# Redesigning a minibinder for an SKP1-like protein

The target is an SKP1-like protein from Sesamum, and the binder is a 69-residue minibinder.

Target sequence: MATKNENSIAGKVDCKNPDAQETGTPTLRLISSDGQEFLISESAAILSVVIKNIMEDDFCSGGVIPLMLVDGGTLARVITYLTKHAEEGLSDEEKGKFDKEFLSEEEIEVLFDVALAANYLNVRDLLEAVCKKIADRMVKQKREMGEENVLH
Starting binder sequence: QSAEFKAFLQQLFNAFLGSPPKGGKSKEKKKAFIEILERIIKSLESSDDEDAEDLVEVLKAFMKKLREL

Predicted structure:
Amino acid sequence: MATKNENSIAGKVDCKNPDAQETGTPTLRLISSDGQEFLISESAAILSVVIKNIMEDDFCSGGVIPLMLVDGGTLARVITYLTKHAEEGLSDEEKGKFDKEFLSEEEIEVLFDVALAANYLNVRDLLEAVCKKIADRMVKQKREMGEENVLH
Amino acid sequence: QSAEFKAFLQQLFNAFLGSPPKGGKSKEKKKAFIEILERIIKSLESSDDEDAEDLVEVLKAFMKKLREL
Repeated sequence: MATKNENSIAGKVDCKNPDAQETGTPTLRLISSDGQEFLISESAAILSVVIKNIMEDDFCSGGVIPLMLVDGGTLARVITYLTKHAEEGLSDEEKGKFDKEFLSEEEIEVLFDVALAANYLNVRDLLEAVCKKIADRMVKQKREMGEENVLH
Repeated sequence: QSAEFKAFLQQLFNAFLGSPPKGGKSKEKKKAFIEILERIIKSLESSDDEDAEDLVEVLKAFMKKLREL
């Protein structure tokens, strides 16, 4: 009977992204300024006040939230941060270790890109951490330029 | 050396704000950049470091110019 196929097994959405369905998670689709698509859990998404407000005010019946101020490379980094910080049972020490590694070895231009995205998406903890890292890097850069001049 | 560092910061800020394709600059990017500078300044002001104090003065001057644009 054709009607059995219309019920398509687990309730009509098994044609959706299977990796998003394995956890039984409510997820959202984000699209970056350059058209890259990402999945994020609702628990991670609510850590961005901007994304949270979009979820609460209007459900996108297409399921895609366009983020026209953040490119895909930077958005991927922000999603990695949000996903880690949404883990249940993560201690403050574990979050601190993650944040240190997350911001380590980045060029200052990348740090500004992340800061800009955190500001647009209102991810305050990330914004504060990145701005502190930028400040530290600027001080280090100023010292290195001064030390080179002193060594002549 | 202070002049070299100020030039470095100016180049960085110009690259951040002024890399336009034809519609490249937006008021939102400028506003966000000013907010980021405010947070950087706040972080630096918590330091007793002389280099941080010099940075605060340079960043405040840049931010004042940006607010006037």

Every structure and outcome below is a computed prediction of interface quality, with no experimental backing.

## S to I at position 43, L to V at position 55

S43, in the binder's helix 2, only grazes the target's K132 and A135. L55, in helix 3, packs against the target's M138 and V139. With both changed, the design is predicted to bind better than the start, and both substitutions are carried forward. I43 now rests on the target's C131 and K132, while V55 keeps its two contacts and adds K142. A larger apolar side chain at position 43 probably helps, though the two changes are not separated.

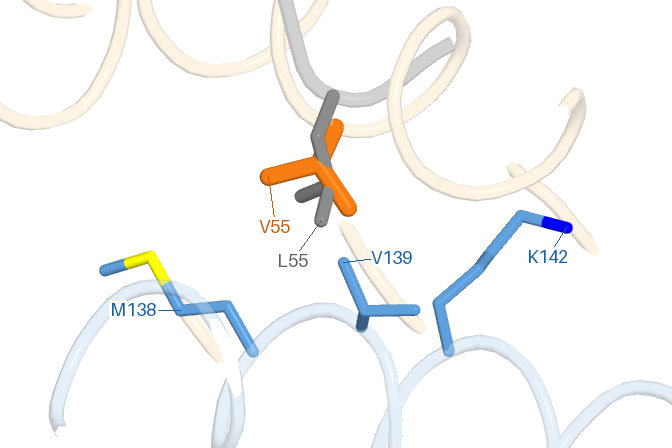
L to V at position 55, near the target's M138, V139 and K142; old side chain gray, new one orange, target residues blue. The close-ups each come from a single predicted structure, whose polar contacts are dashed; the text counts only contacts that most of the models share.

## K to R at position 22, V to W at position 55

K22, in the loop before helix 2, makes a backbone H-bond to the target's S33 and packs on D71. V55 sits against M138, V139 and K142. This design scores level with the best design so far, so neither substitution is kept. R22 has no steady contact. W55 H-bonds through its side chain to the backbone of the target's M138, but loses V139 and K142. The binder also shifts, with F5 losing contacts as F8 gains some, so gains and losses may roughly cancel.

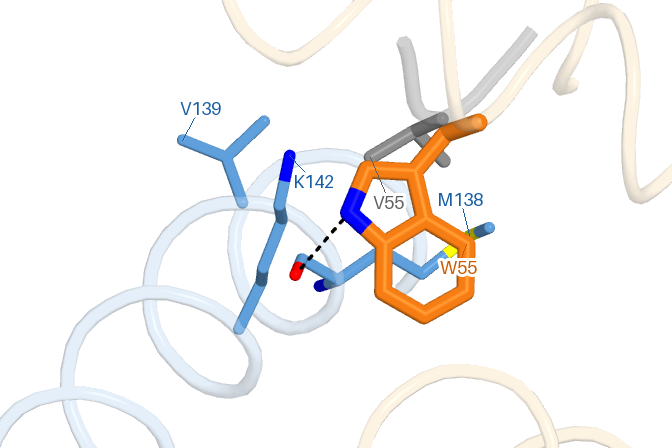
V to W at position 55, with the target's M138, V139 and K142.

## F to L at position 8, F to I at 16, E to Q at 35, I to N at 43

In helix 1, F8 packs on the target's Q141 and M145, and F16 on F112 and L116. In helix 2, E35 H-bonds to N119 and I43 covers C131 and K132. The modelled interface is essentially unchanged in quality, and the four substitutions are dropped. L8 keeps both contacts and Q35 keeps the H-bond, while I16 loses L116 and N43 loses C131. The new side chains probably preserve enough of the old chemistry to hold the score.

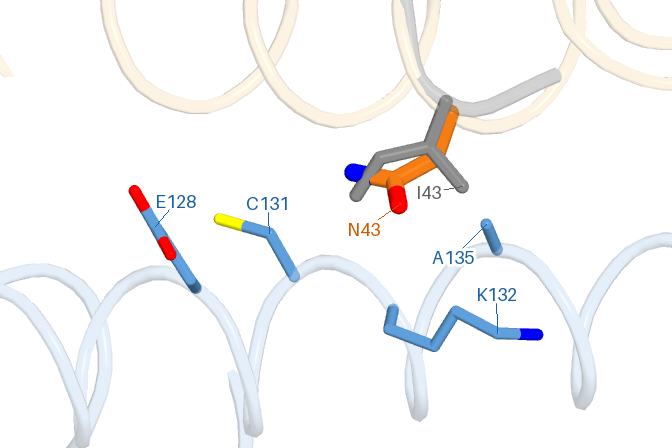
I to N at position 43, near the target's E128, C131, K132 and A135.

## E to R at position 4, A to V at position 32

E4, in helix 1, has slight contact with the target's M145; A32, in helix 2, rests on Y120. Predicted affinity stays about the same, and the best design so far stands. R4 forms a salt bridge with the target's E148, as opposite charges can, and V32 reaches L116 and N119 as well as Y120. These added contacts bring no computed gain, and the contacts alone don't explain why.

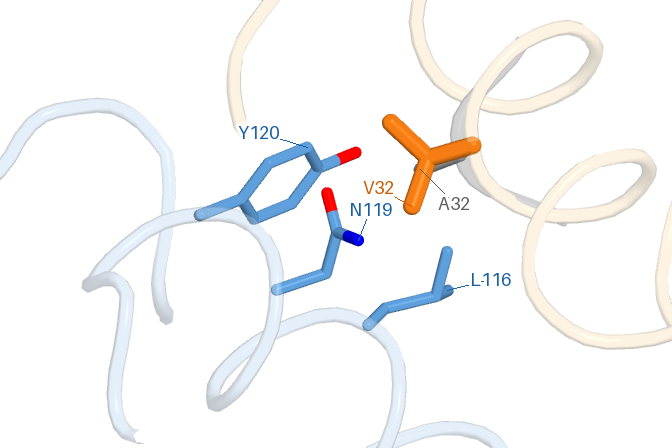
A to V at position 32, with the target's L116, N119 and Y120.

## F to R at position 8, A to L at position 52

F8 packs on the target's Q141 and M145, and A52, in helix 3, just reaches V139. The pair is computed to be unfavorable and is not kept. R8 holds on to M145 but loses Q141, whereas L52 packs more fully on V139. Nearby, D51 loses its salt bridge with the target's K142, keeping only a backbone H-bond to it. A charged side chain is probably a poor substitute for an aromatic ring beside M145.

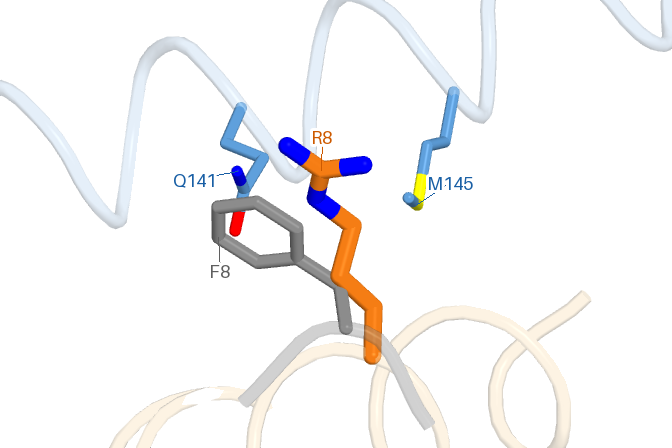
F to R at position 8, near the target's Q141 and M145.

## E to I at position 4, F to A at 5, A to G at 32, E to N at 35

E4 only brushes the target's M145, while its neighbor F5 covers M138, Q141, K142 and M145. In helix 2, A32 packs on Y120 and E35 H-bonds to N119. Together the four substitutions are predicted to bind better, and all are carried forward. The binder shifts: I4 now packs on K142 and M145, A5 has no steady contact, and F8 gains M138 and K142. G32 touches little, and N35 keeps the H-bond. Apolar I4 probably suits M145 better than a charged E does, but no single change can be credited.

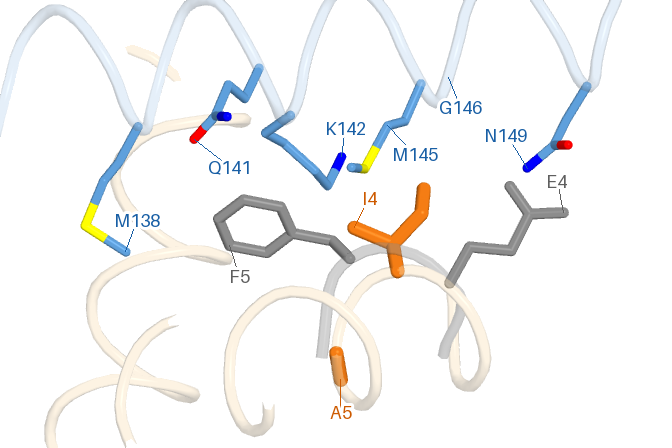
E to I at position 4 and F to A at position 5, around the target's M138, Q141, K142 and M145.

## G to F at position 23, L to I at position 59

G23, in the loop before helix 2, has no steady contact; L59, in helix 3, packs on the target's M138. The new design scores below the best design so far and is set aside. F23 gains L69 and I59 keeps M138, but S19 loses its H-bond to the target's D113 and P20 its contact with D71. The bulky ring may win its contact at the expense of the rest of the loop.

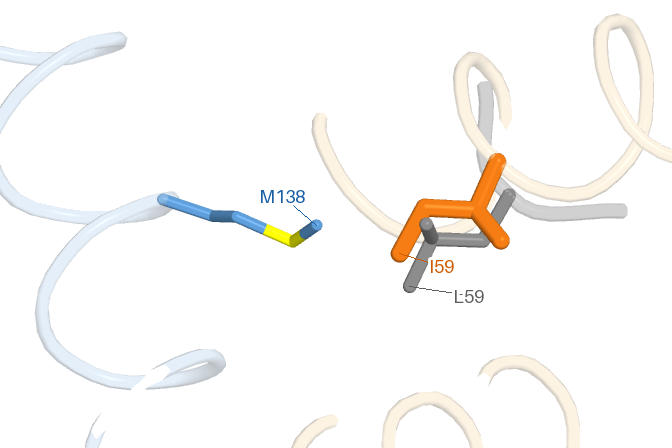
L to I at position 59, beside the target's M138.

## I to T at position 4, F to R at 8, L to R at 12, L to A at 44

Three of these residues lie in helix 1: I4 on the target's K142 and M145, F8 on M138, Q141 and K142, and L12 on F112 and M138. L44, in helix 2, packs on A135. The modelled interface deteriorates sharply, and nothing is kept. R8 and R12 form salt bridges with the target's E148 and E109, yet T4 and A44 lose their packing and the binder shifts. Two new charges probably cannot repay the apolar contact given up.

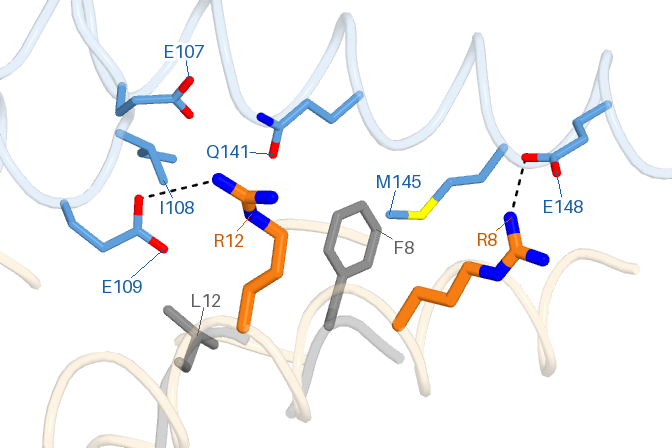
F to R at position 8 and L to R at position 12, near the target's E109, M145 and E148.

## Q to M at position 1, P to V at 20, P to K at 21, F to M at 33

Q1 has no steady contact. In the loop, P20 packs on the target's V70 and D71, and P21 on L69; F33, in helix 2, packs on F112 and L116. Predicted affinity decreases, and the substitutions are dropped. M33 keeps both contacts, but V20 and K21 have none, and M1 adds nothing. The lost loop packing is the likelier cause, even though K22 gains a salt bridge with the target's D113.

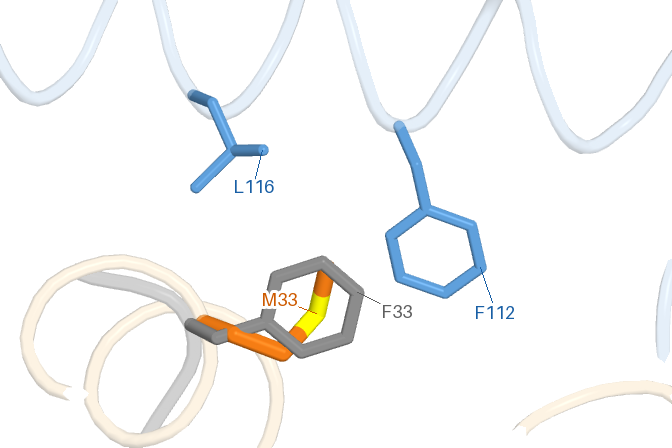
F to M at position 33, with the target's F112 and L116.

## F to V at position 33, I to F at 36, D to V at 54, V to F at 55

F33 packs on the target's F112 and L116, and I36 on F112, A115 and L116. In helix 3, D54 has a salt bridge with K142, and V55 packs on M138 and K142. This combination is predicted to bind much worse, and it is rejected. V33 loses F112, F36 trades L116 for C131 and I134, and V54 gives up the salt bridge; F55 keeps its contacts. Losing a negative charge beside K142 probably hurts, but the four effects can't be separated.

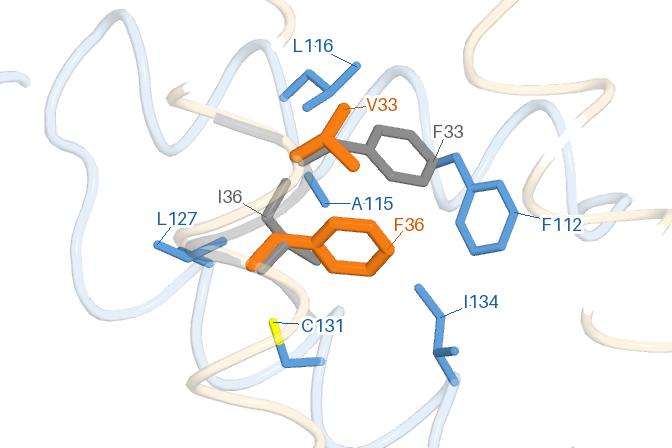
F to V at position 33 and I to F at position 36, around the target's F112, A115, L116, C131 and I134.

## G to F at position 23, R to T at position 39

G23 again starts without steady contact. R39, in helix 2, packs on the target's L127 and C131, although it lies close to R124, a like charge. The design is computed to be unfavorable, and the best design so far remains. F23 reaches L69, while T39 keeps C131 but not L127, and P20 loses D71. Threonine is much shorter than arginine, which probably explains the lost L127 contact.

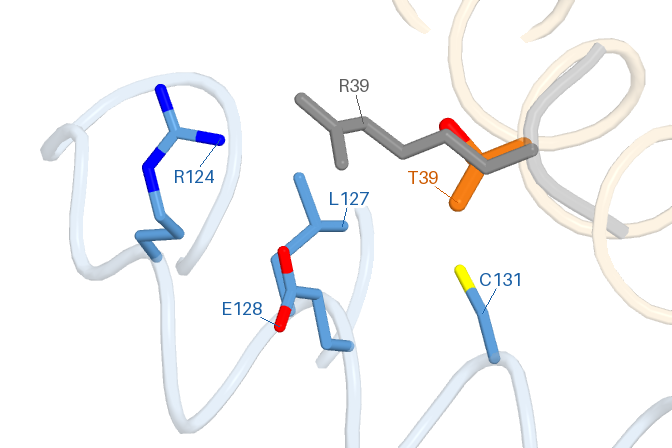
R to T at position 39, near the target's R124, L127 and C131.

## F to M at position 33, I to V at position 36

These two helix 2 residues share the target's F112 and L116, with I36 also reaching A115. The substitutions leave the computed quality about where it was, and neither is adopted. M33 and V36 keep all of those contacts; elsewhere, V55 loses K142. Both newcomers are apolar, like the residues they replace, which likely accounts for the small effect.

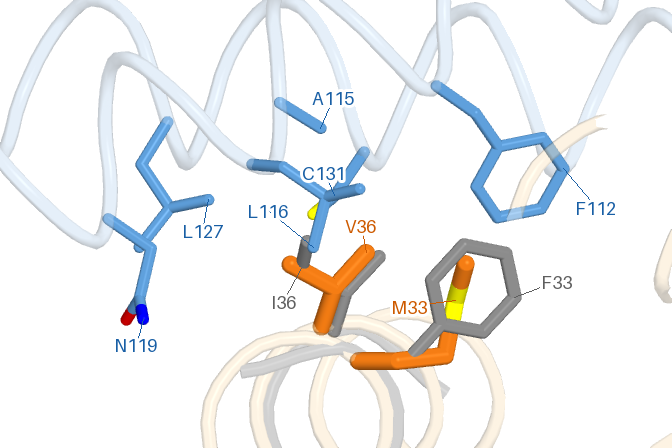
F to M at position 33 and I to V at position 36, with the target's F112, A115 and L116.

## A to V at position 7, F to L at 8, Q to M at 11, L to H at 12

All four lie in helix 1. A7 grazes the target's M145, F8 packs on M138, Q141 and K142, Q11 on I108, and L12 on F112 and M138. The design scores below the best design so far and goes no further. L8 and M11 make only slight contact, H12 loses F112, and V7 is no better placed than A7. Polar histidine is probably a weaker partner for F112 than leucine, though the loop also loses contacts with D113 and D71.

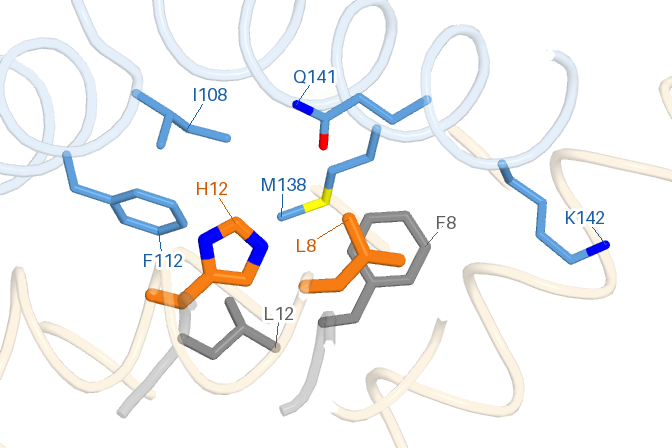
F to L at position 8 and L to H at position 12, near the target's I108, F112, M138 and Q141.

## K to M at position 29, R to T at position 39

K29, in helix 2, just meets the target's L116, and R39 packs on L127 and C131. Together the substitutions are predicted to bind worse, and they are discarded. M29 gains L69, but T39 again loses L127, S19 loses its H-bond to D113, and V55 loses K142. The shorter side chain at position 39 may contribute, alongside these other losses.

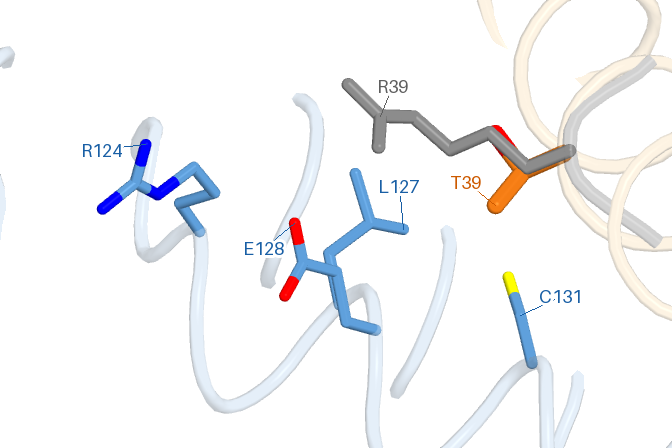
R to T at position 39, beside the target's L127, E128 and C131.

## F to M at position 8, I to V at position 36

F8 covers the target's M138, Q141 and K142; I36 covers F112, A115 and L116. The result is a near tie, so the best design so far is retained. M8 loses only Q141, and V36 keeps all three contacts. Methionine is large and apolar, which probably lets it stand in for phenylalanine here.

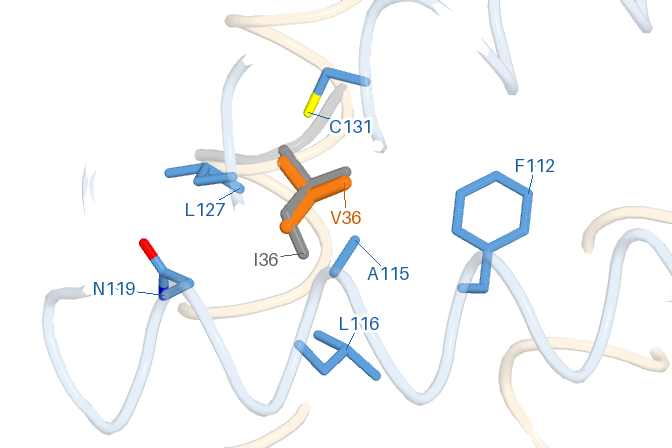
I to V at position 36, with the target's F112, A115 and L116.

## I to S at position 4, F to V at position 8

I4 packs on the target's K142 and M145, next to F8 on M138, Q141 and K142. Changing both makes the modelled interface deteriorate, and neither change is kept. S4 still packs on its two partners, but V8 barely reaches M138, and P20 loses D71. Valine is probably too small to replace the ring at position 8.

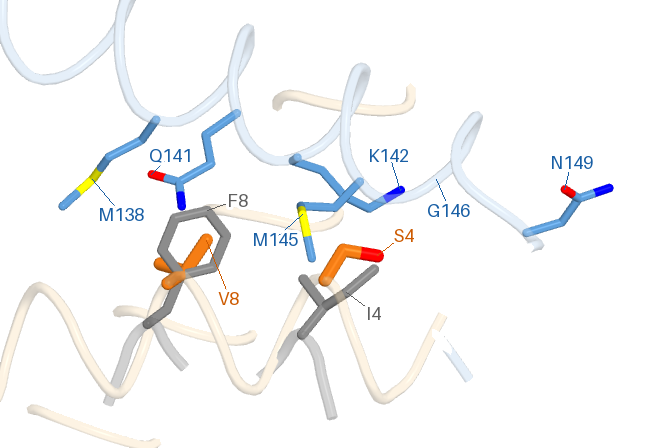
I to S at position 4 and F to V at position 8, around the target's M138, Q141, K142 and M145.

## P to K at position 21, E to A at 28, K to I at 29, R to I at 39

P21 packs on the target's L69, E28 and K29 touch Y120 and L116 only lightly, and R39 packs on L127 and C131 near R124. The set is computed to be unfavorable and is dropped. K21 swaps L69 for a salt bridge with D113, while S19 loses its H-bond to D113 and P20 its contact with D71. A28 and I29 add little. I39 keeps both contacts and removes the like charge, so the contacts don't show a fault there; the disturbed loop is a likelier reason.

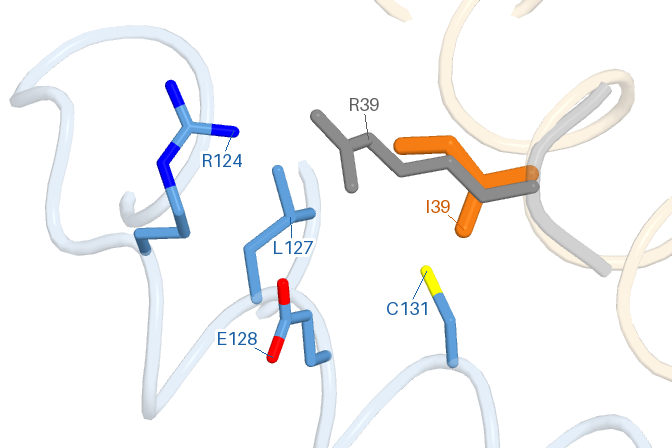
R to I at position 39, with the target's R124, L127 and C131.

## Q to W at position 1, L to V at 12, A to N at 15, E to I at 28

Q1 has no steady contact and E28 a slight one with the target's Y120. L12 packs on F112 and M138, and A15, also in helix 1, on E109 and F112. Predicted affinity drops by a large margin, and the best design so far is unchanged. W1 gains K142 and M145, but I4 loses K142, V12 loses M138, and N15 loses both its partners. Polar asparagine probably suits F112 poorly, though the four changes come together.

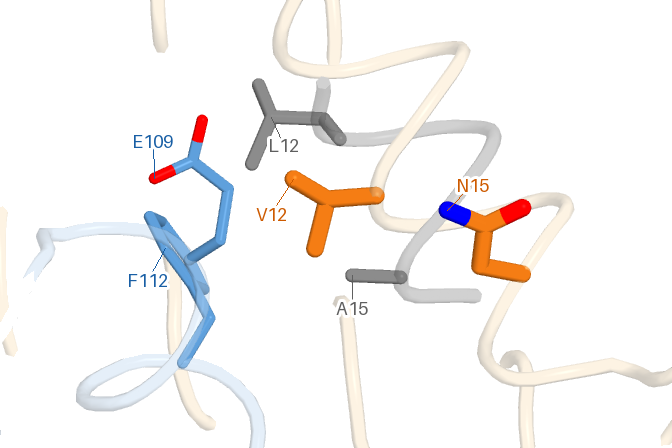
L to V at position 12 and A to N at position 15, near the target's E109 and F112.

## I to L at position 36, R to L at 39, I to E at 40, I to L at 43

All four line helix 2. I36 packs on the target's F112, A115 and L116, R39 on L127 and C131, I40 on F112, C131, I134 and A135, and I43 on C131, K132 and A135. The design is predicted to bind far worse and is rejected. The model finds no reliable placement for it, so its new contacts can't be read. A charged glutamate among the apolar partners of I40 is a plausible cause, but it is not isolated.

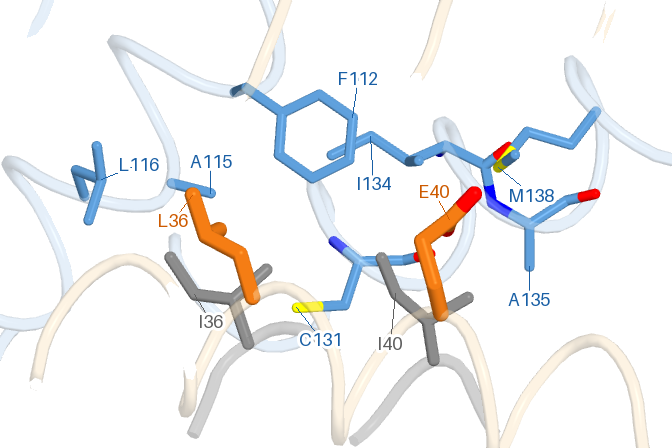
I to L at position 36 and I to E at position 40, around the target's F112, C131, I134 and A135.

## The final design

The best design overall carries I4, A5, G32, N35, I43 and V55, and is predicted to bind far better than the start.

Final binder sequence: QSAIAKAFLQQLFNAFLGSPPKGGKSKEKKKGFINILERIIKILESSDDEDAEDVVEVLKAFMKKLREL

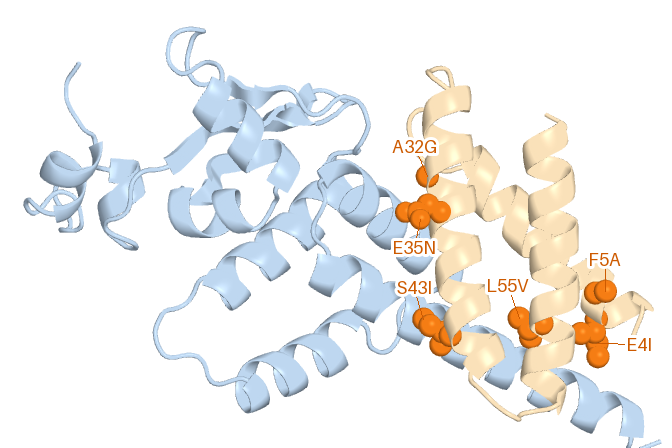
The whole final complex, target pale blue and binder pale orange, with side chains that differ from the start as orange spheres.

## What this target wants from a binder

The predictions favor an apolar face on helices 1 and 2. At position 8, a large apolar side chain facing the target's M138 and K142 looks best: F is kept, M and L can each hold level in some company, and designs with V or R score lower. L12 and A15 serve F112, and every design replacing either one scores lower. At positions 33 and 36, F or M and I or V keep the F112 and L116 contacts. I40 sits deepest in apolar company, and the one charged replacement there belongs to a design that fails badly.

Around this core, position 35 wants a polar side chain that can H-bond to the target's N119; E, Q and N all do. D51 and D54 place negative charge beside the basic K142 and R143, which is worth keeping. P20 and P21 hold the loop against V70, D71 and L69, and designs that disturb this loop often score lower. Position 55 accepts V, and W holds level.

The predictions advise against charge at positions 8 and 12, even when it earns a salt bridge, and against bulk at G23. R39 is best left alone, since every design replacing it scores lower, though never with that change by itself and for reasons the contacts don't settle.